Changing a nanobody against a BrnT family toxin

The starting design is a 125-residue nanobody modelled against a BrnT family toxin from the Rhizobium/Agrobacterium group. Its CDR1 loop lies along a target strand, while all three CDRs reach a neighbouring helix.

Target sequence: MKITFDETKRAKTLRERQLDMAHLTIDFFEHATVFEARDDRFMAIGEFDGLAVTVIFKFLGTEAISVISFRRASRKERTWI

Starting design: QVQLVESGGGLVQAGGSLRLACIASGRTVYPKTMAWFRQAPGKEREFVAAIRLISGTTYYGESVKGRFTISRDNAKNTVYLQMNRLKPEDTAVYFCAATYDSYGDVSDPDSYSFWGQGTQVTVSS

Numbering runs sequentially along each chain, not by an antibody scheme. On the strand, binder Tyr30 pairs its backbone with target Val34, and binder Val29 rests against target Thr33, Phe35 and nearby Trp80. At the helix, binder Lys32, Ile54, Ser55, Ser102 and Tyr103 gather around target Phe29, Glu30 and His31.

All structures and binding outcomes here are computer predictions, not measurements. Each round changes the reference, the best design so far.

1. Does Y30L make the binder less sticky in the model? Result: No, it is predicted to be stickier, and becomes the reference. In CDR1, Leu30 keeps the backbone bond and packing with target Val34 but gives up tyrosine's contact with target Phe42. Binder Ala75 gains target Asp40, while binder Val29 and Lys32 each lose a contact. A smaller hydrophobic side chain may fit better, though the contacts alone do not explain the gain.

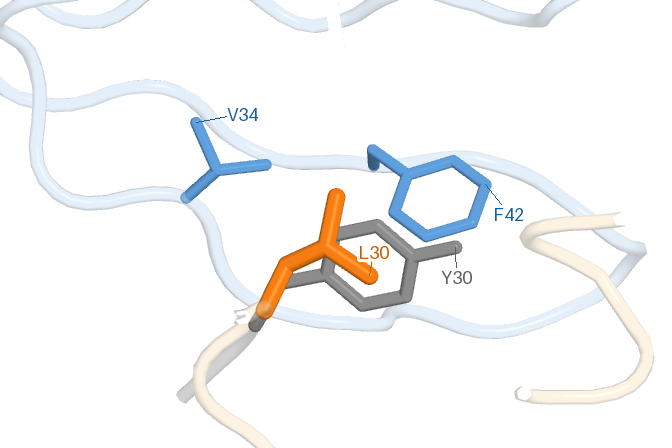
Y30L beside target Val34 and Phe42, with the old side chain gray, the new one orange and target residues blue. Dashes in these pictures mark polar contacts in a single prediction; only those that persist from model to model count as bonds in the text.

2. Is K32T predicted to enhance affinity, reduce it or be neutral? Result: Affinity-reducing in the model. Lys32 in CDR1 hydrogen-bonds to the backbone of target Glu30 and Ala32, whereas threonine makes no steady contact, probably for lack of reach. A new salt bridge from binder Arg52 to target Glu30 does not compensate.

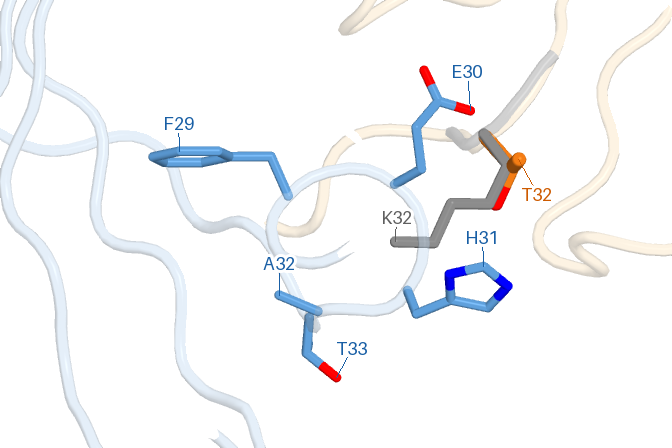
K32T with target Phe29, Glu30, His31, Ala32 and Thr33.

3. Is V29I/Y100D expected to bind better than the reference? Result: Yes, it is the better predicted binder, and both changes carry forward. Ile29, one carbon larger than valine, holds target Thr33 and Phe35 and also reaches Trp80. Binder Lys32 regains its bond to the backbone of target Phe29. Position 100 in CDR3 has no steady contact either way, so fuller hydrophobic packing is the likelier cause, though the changes are not separated.

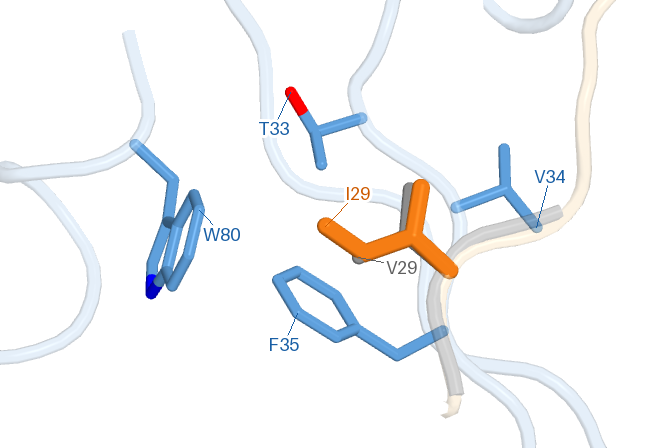
V29I with target Thr33, Val34, Phe35 and Trp80.

4. Does I29Y/I54T hurt predicted binding? Result: Yes, badly. The model cannot place this variant reliably, so its contacts are unknown. Tyrosine may be too bulky for Ile29's site, and threonine too polar to replace CDR2's Ile54 against target Phe29 and Val34. Either could be responsible.

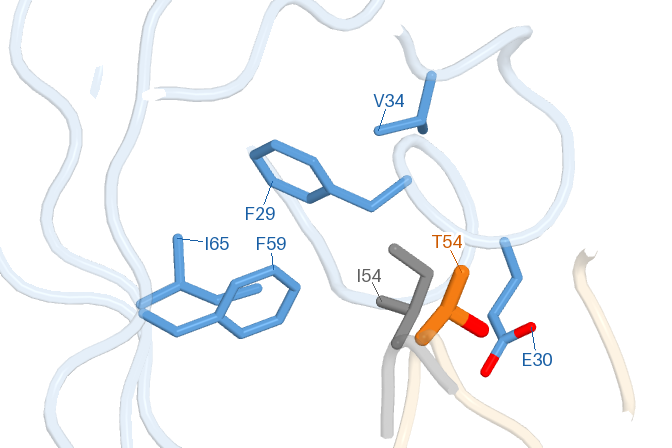
I54T laid onto the earlier design's pose, with target Phe29, Glu30, Val34, Phe59 and Ile65.

5. If only predicted improvements count, does Y103D qualify? Result: It does not; predicted binding goes down. Tyr103 in CDR3 both packs against and hydrogen-bonds to target His31, while the short aspartate only grazes it. The lost ring surface probably matters.

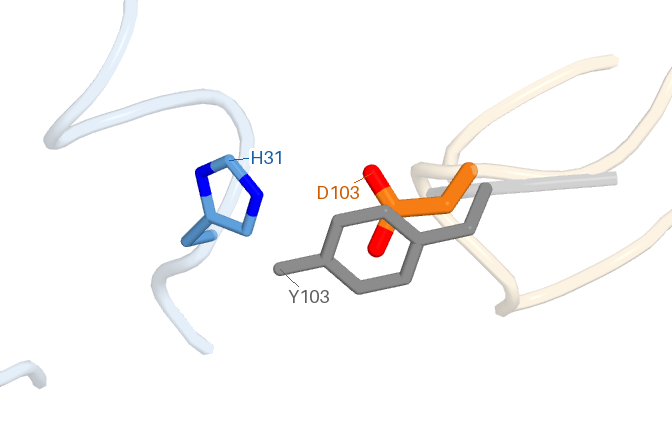
Y103D beside target His31.

6. After I29V/Y103D, does computed binding go down? Result: Yes, it is predicted to fall steeply. Val29 loses target Trp80, and Asp103 hydrogen-bonds to target His31 without packing against it. The drop exceeds that of Y103D alone, which suggests that isoleucine's extra carbon contributes.

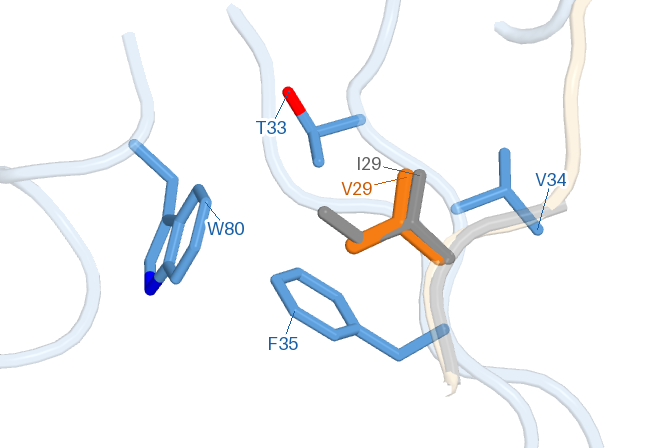
I29V with target Thr33, Val34, Phe35 and Trp80.

7. Is the T33A/S55T variant less sticky in the model? Result: No, it is predicted to be about equally sticky, and the reference stays. Binder position 33 in CDR1 has no steady contact before or after. In CDR2, Thr55 trades serine's hydrogen bonds to target Glu30 for packing, while binder Arg52 gains a salt bridge to that glutamate, perhaps offsetting the loss.

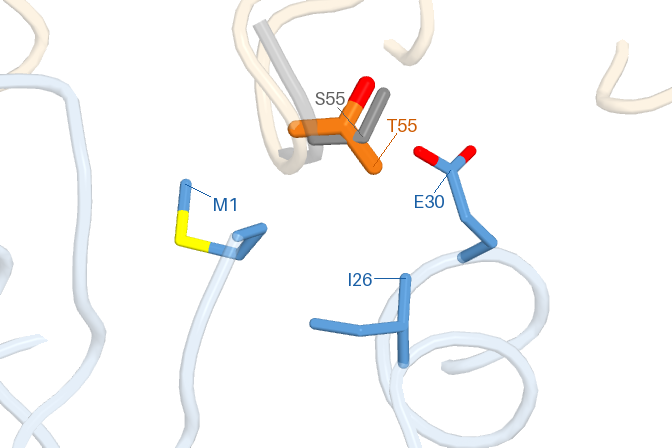
S55T with target Met1, Ile26 and Glu30.

8. Does S55E class as enhancing, reducing or neutral for predicted affinity? Result: Strongly affinity-reducing in the model, with no dependable binding arrangement. Ser55 hydrogen-bonds to target Glu30, so a glutamate here would plausibly put two negative charges side by side.

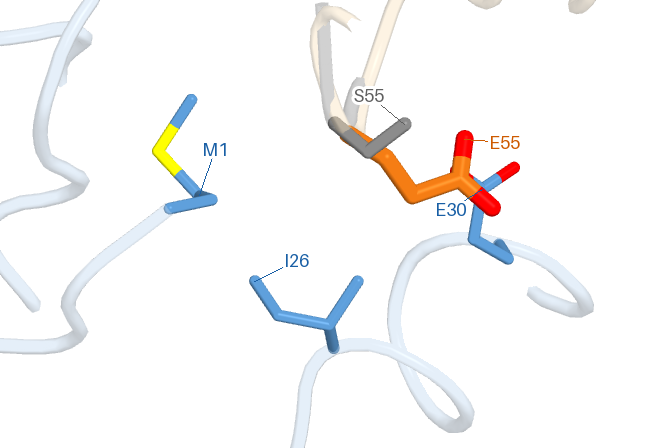
S55E laid onto the earlier design's pose, with target Met1, Ile26 and Glu30.

9. Is L30Y/I54L a better predicted binder than the reference? Result: No, a far poorer one in the model. Tyr30 adds target Phe42 and Phe59, but Leu54 loses target Val34. Binder Arg72 gains a bond to the backbone of target Thr62, while framework Asn74 and Ala75 lose packing and Tyr103 loses its hydrogen bond. Tyrosine's bulk may unsettle the fit, in line with round 1, though leucine could share the blame.

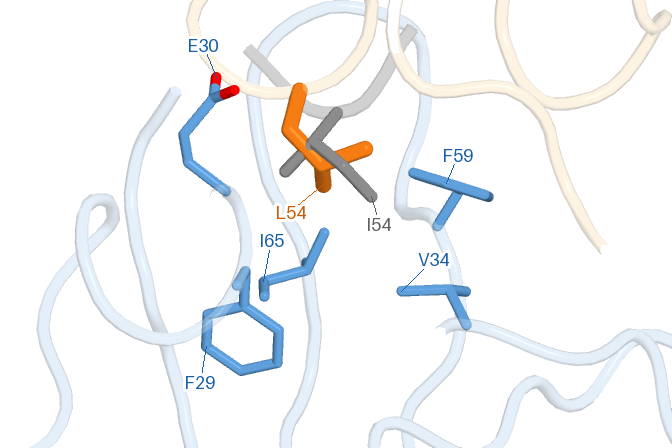
I54L with target Phe29, Glu30, Val34, Phe59 and Ile65.

10. Is L30V/K32W expected to hurt binding? Result: Yes, predicted binding suffers heavily, and no trustworthy complex emerges. Tryptophan cannot reproduce Lys32's three bonds to the target backbone, and valine may cover target Val34 less well than Leu30. Their shares are unknown.

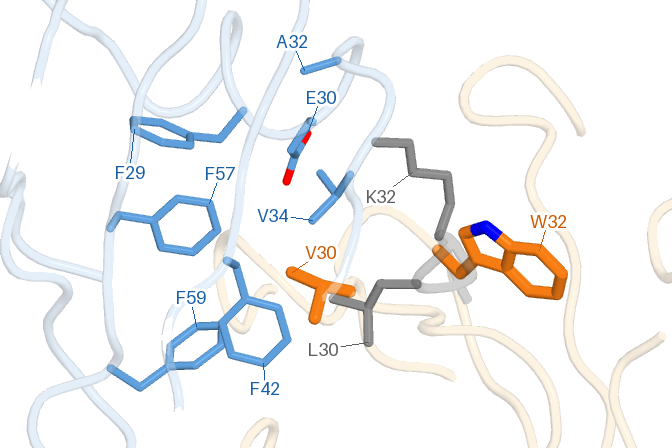
L30V/K32W with target Phe29, Glu30, Ala32, Val34, Phe42, Phe57 and Phe59.

11. Does S102P/D108S qualify as a predicted improvement? Result: It qualifies; predicted binding goes up, and this becomes the reference. In CDR3, Ser102's bond to the backbone of target Glu30 gives way to Pro102 packing against target His31. Proline may also stiffen the loop. Position 108, also in CDR3, has no steady contact, but losing its negative charge could help, so neither change takes sole credit.

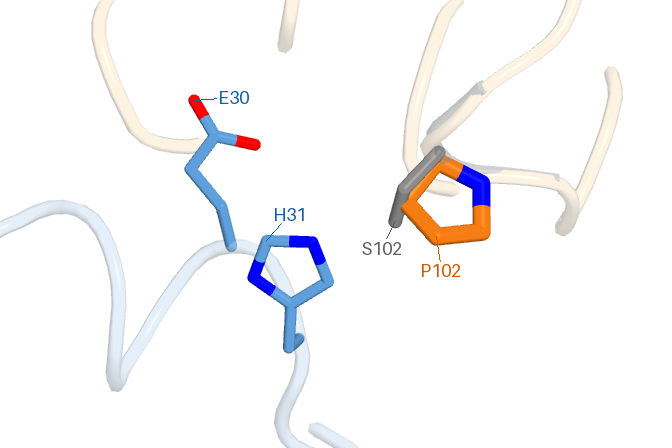
S102P with target Glu30 and His31.

12. Does modelled binding go down after R52Y/Y103F? Result: Yes, it is predicted to drop. In the reference, CDR2's Arg52 forms a salt bridge with target Glu30, which neutral Tyr52 only brushes. Phe103 still packs against target His31 but lacks the hydroxyl for a hydrogen bond, and binder Pro102 loses its contact there. Any of these losses may contribute.

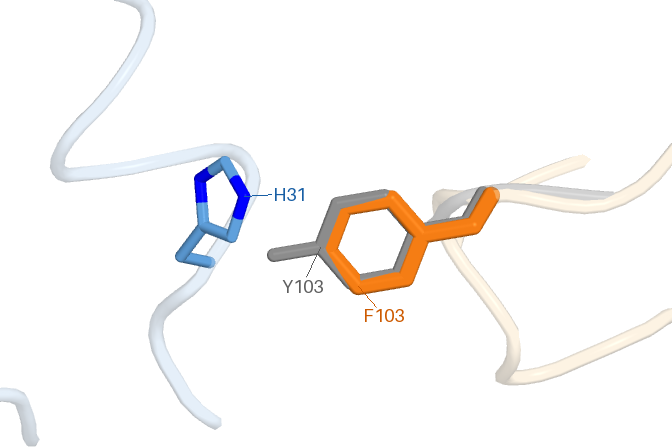
Y103F beside target His31.

13. Does K32G/I54M leave the binder less sticky in the model? Result: Yes, it is predicted to be less sticky. Gly32 loses all of lysine's contacts, and Met54 keeps target Phe29 but trades Glu30 and Val34 for Phe57 and Phe59. The binder shifts: its Ile29 leaves target Thr33 and Phe35, and its Thr28 loses a backbone bond with target Glu36. Lysine may help hold CDR1 in place, although methionine could also drive the shift.

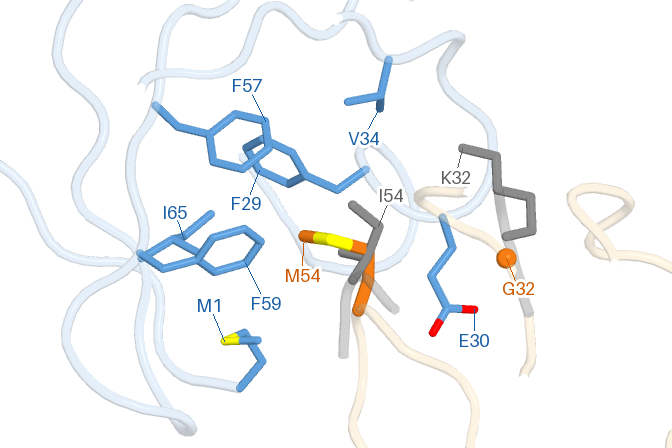
K32G/I54M with target Met1, Phe29, Glu30, Val34, Phe57, Phe59 and Ile65.

14. Is R52K enhancing, reducing or neutral for computed affinity? Result: Roughly affinity-neutral in the model, so Arg52 stays. Lys52 keeps the positive charge but hardly meets target Glu30, and binder Ile54 loses target Val34. The salt bridge itself thus seems dispensable.

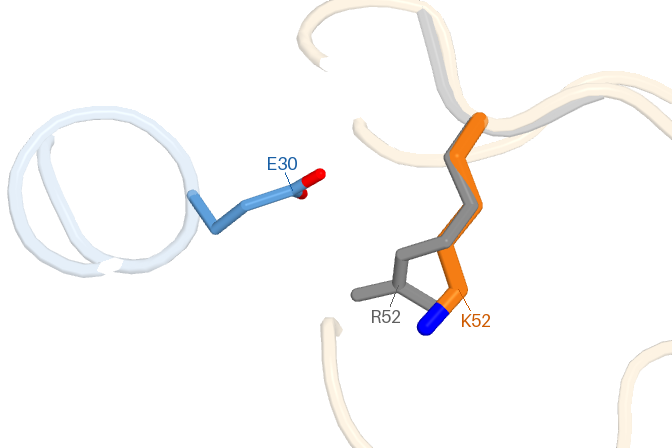
R52K beside target Glu30.

15. Is L53I/I54V predicted to bind better than the reference? Result: No, they are on par in the model, and the reference stays. CDR2 position 53 only skims target Phe59 either way. Val54 keeps target Phe29 but loses Glu30 and Val34. New packing by binder Leu30 on target Phe42 and binder Arg52 on target Glu30 may offset this and two lost framework contacts.

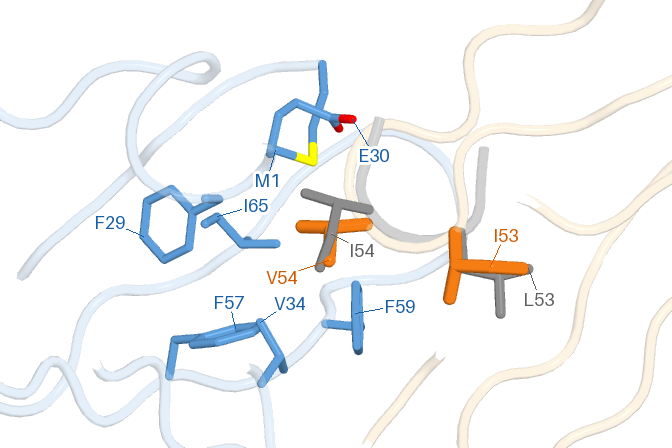
L53I/I54V with target Met1, Phe29, Glu30, Val34, Phe57, Phe59 and Ile65.

16. Does K32T hurt predicted binding in the current reference? Result: Yes, it hurts in the model. Thr32 barely reaches target Glu30, and lysine's bonds to the backbone of target Phe29, Glu30 and Ala32 disappear. As in round 2, a long side chain ending in an amine seems suited to the carbonyls exposed at this helix end.

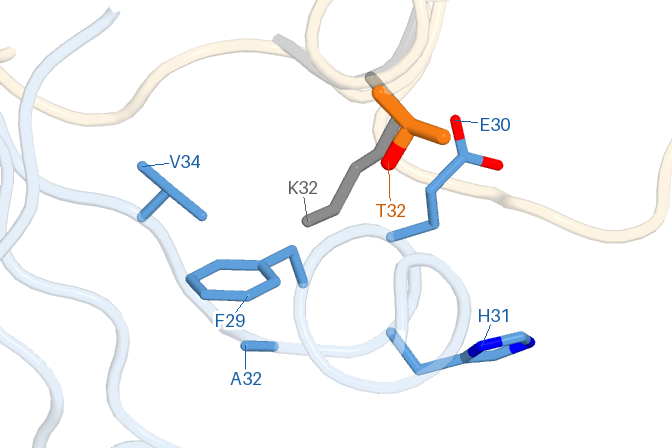
K32T with target Phe29, Glu30, His31, Ala32 and Val34.

17. Does I29V/L30Y earn a place as a predicted improvement? Result: It does not; predicted binding goes down sharply. These starting residues keep the local contacts, and Tyr30 even adds target Phe42. Elsewhere, however, binder Thr28 loses its backbone bond with target Glu36, binder Ile54 loses target Val34, and binder Asn74 loses target Phe42. The pair probably seats the binder less well.

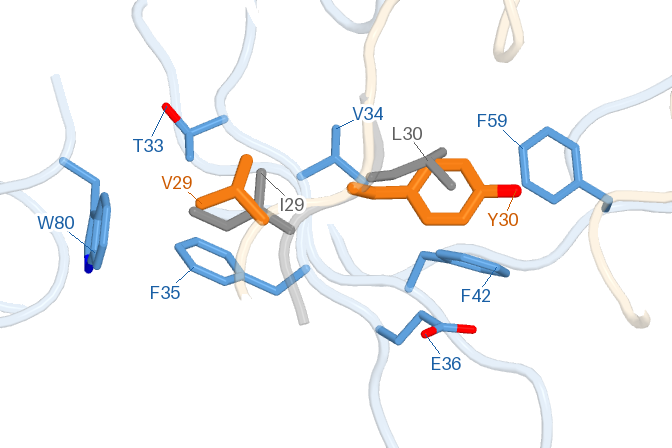
I29V/L30Y with target Thr33, Val34, Phe35, Glu36, Phe42, Phe59 and Trp80.

18. After K32F/L53M, is binding expected to go down? Result: Yes, predicted binding falls a long way. Phe32 packs against target Glu30 but cannot supply lysine's hydrogen bonds, and framework Asn74 and Ala75 lose contacts. Met53, like leucine, scarcely meets target Phe59, so losing lysine is the likelier cause, though it is not isolated here.

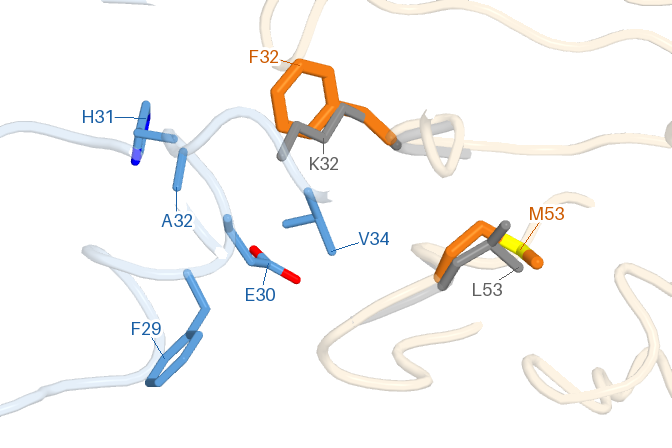
K32F/L53M with target Phe29, Glu30, His31, Ala32 and Val34.

The best design comes from round 11 and carries V29I/Y30L/Y100D/S102P/D108S. It is predicted to bind far better than the start, with a confidently modelled interface.

Final design: QVQLVESGGGLVQAGGSLRLACIASGRTILPKTMAWFRQAPGKEREFVAAIRLISGTTYYGESVKGRFTISRDNAKNTVYLQMNRLKPEDTAVYFCAATDDPYGDVSSPDSYSFWGQGTQVTVSS

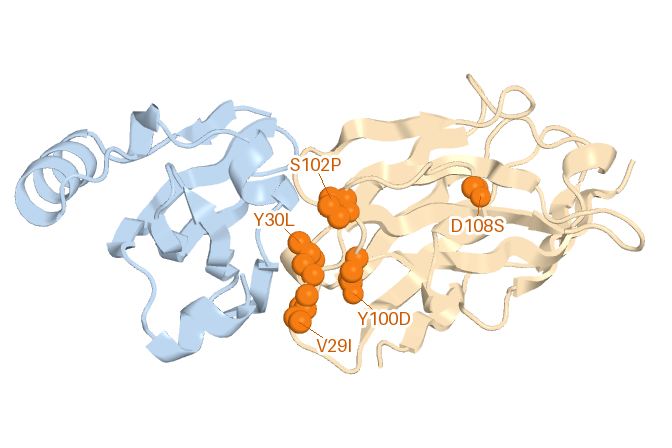
The final complex, with the target pale blue, the binder pale orange and side chains that differ from the start as orange spheres.

Along the target strand, the predictions favor medium-sized aliphatic side chains: binder Ile29 against target Thr33, Phe35 and Trp80, and binder Leu30 against target Val34. Backbone bonds from binder Thr28 and Leu30 secure this edge.

At the target helix, they favor lysine at binder position 32 for the exposed backbone, and isoleucine at 54 against target Phe29, with valine tolerated alongside L53I. Target His31 suits binder Tyr103, probably helped by Pro102. Around target Glu30, they favor a positive residue at binder 52 and a small hydroxyl-bearing one at 55.

The predictions argue against replacing Lys32, restoring tyrosine at 30, or placing acidic residues at 55 or 103. Every variant that adds an aromatic ring in CDR1 fares far worse, though always with a second change, so extra bulk and extra contacts are no promise of better predicted binding.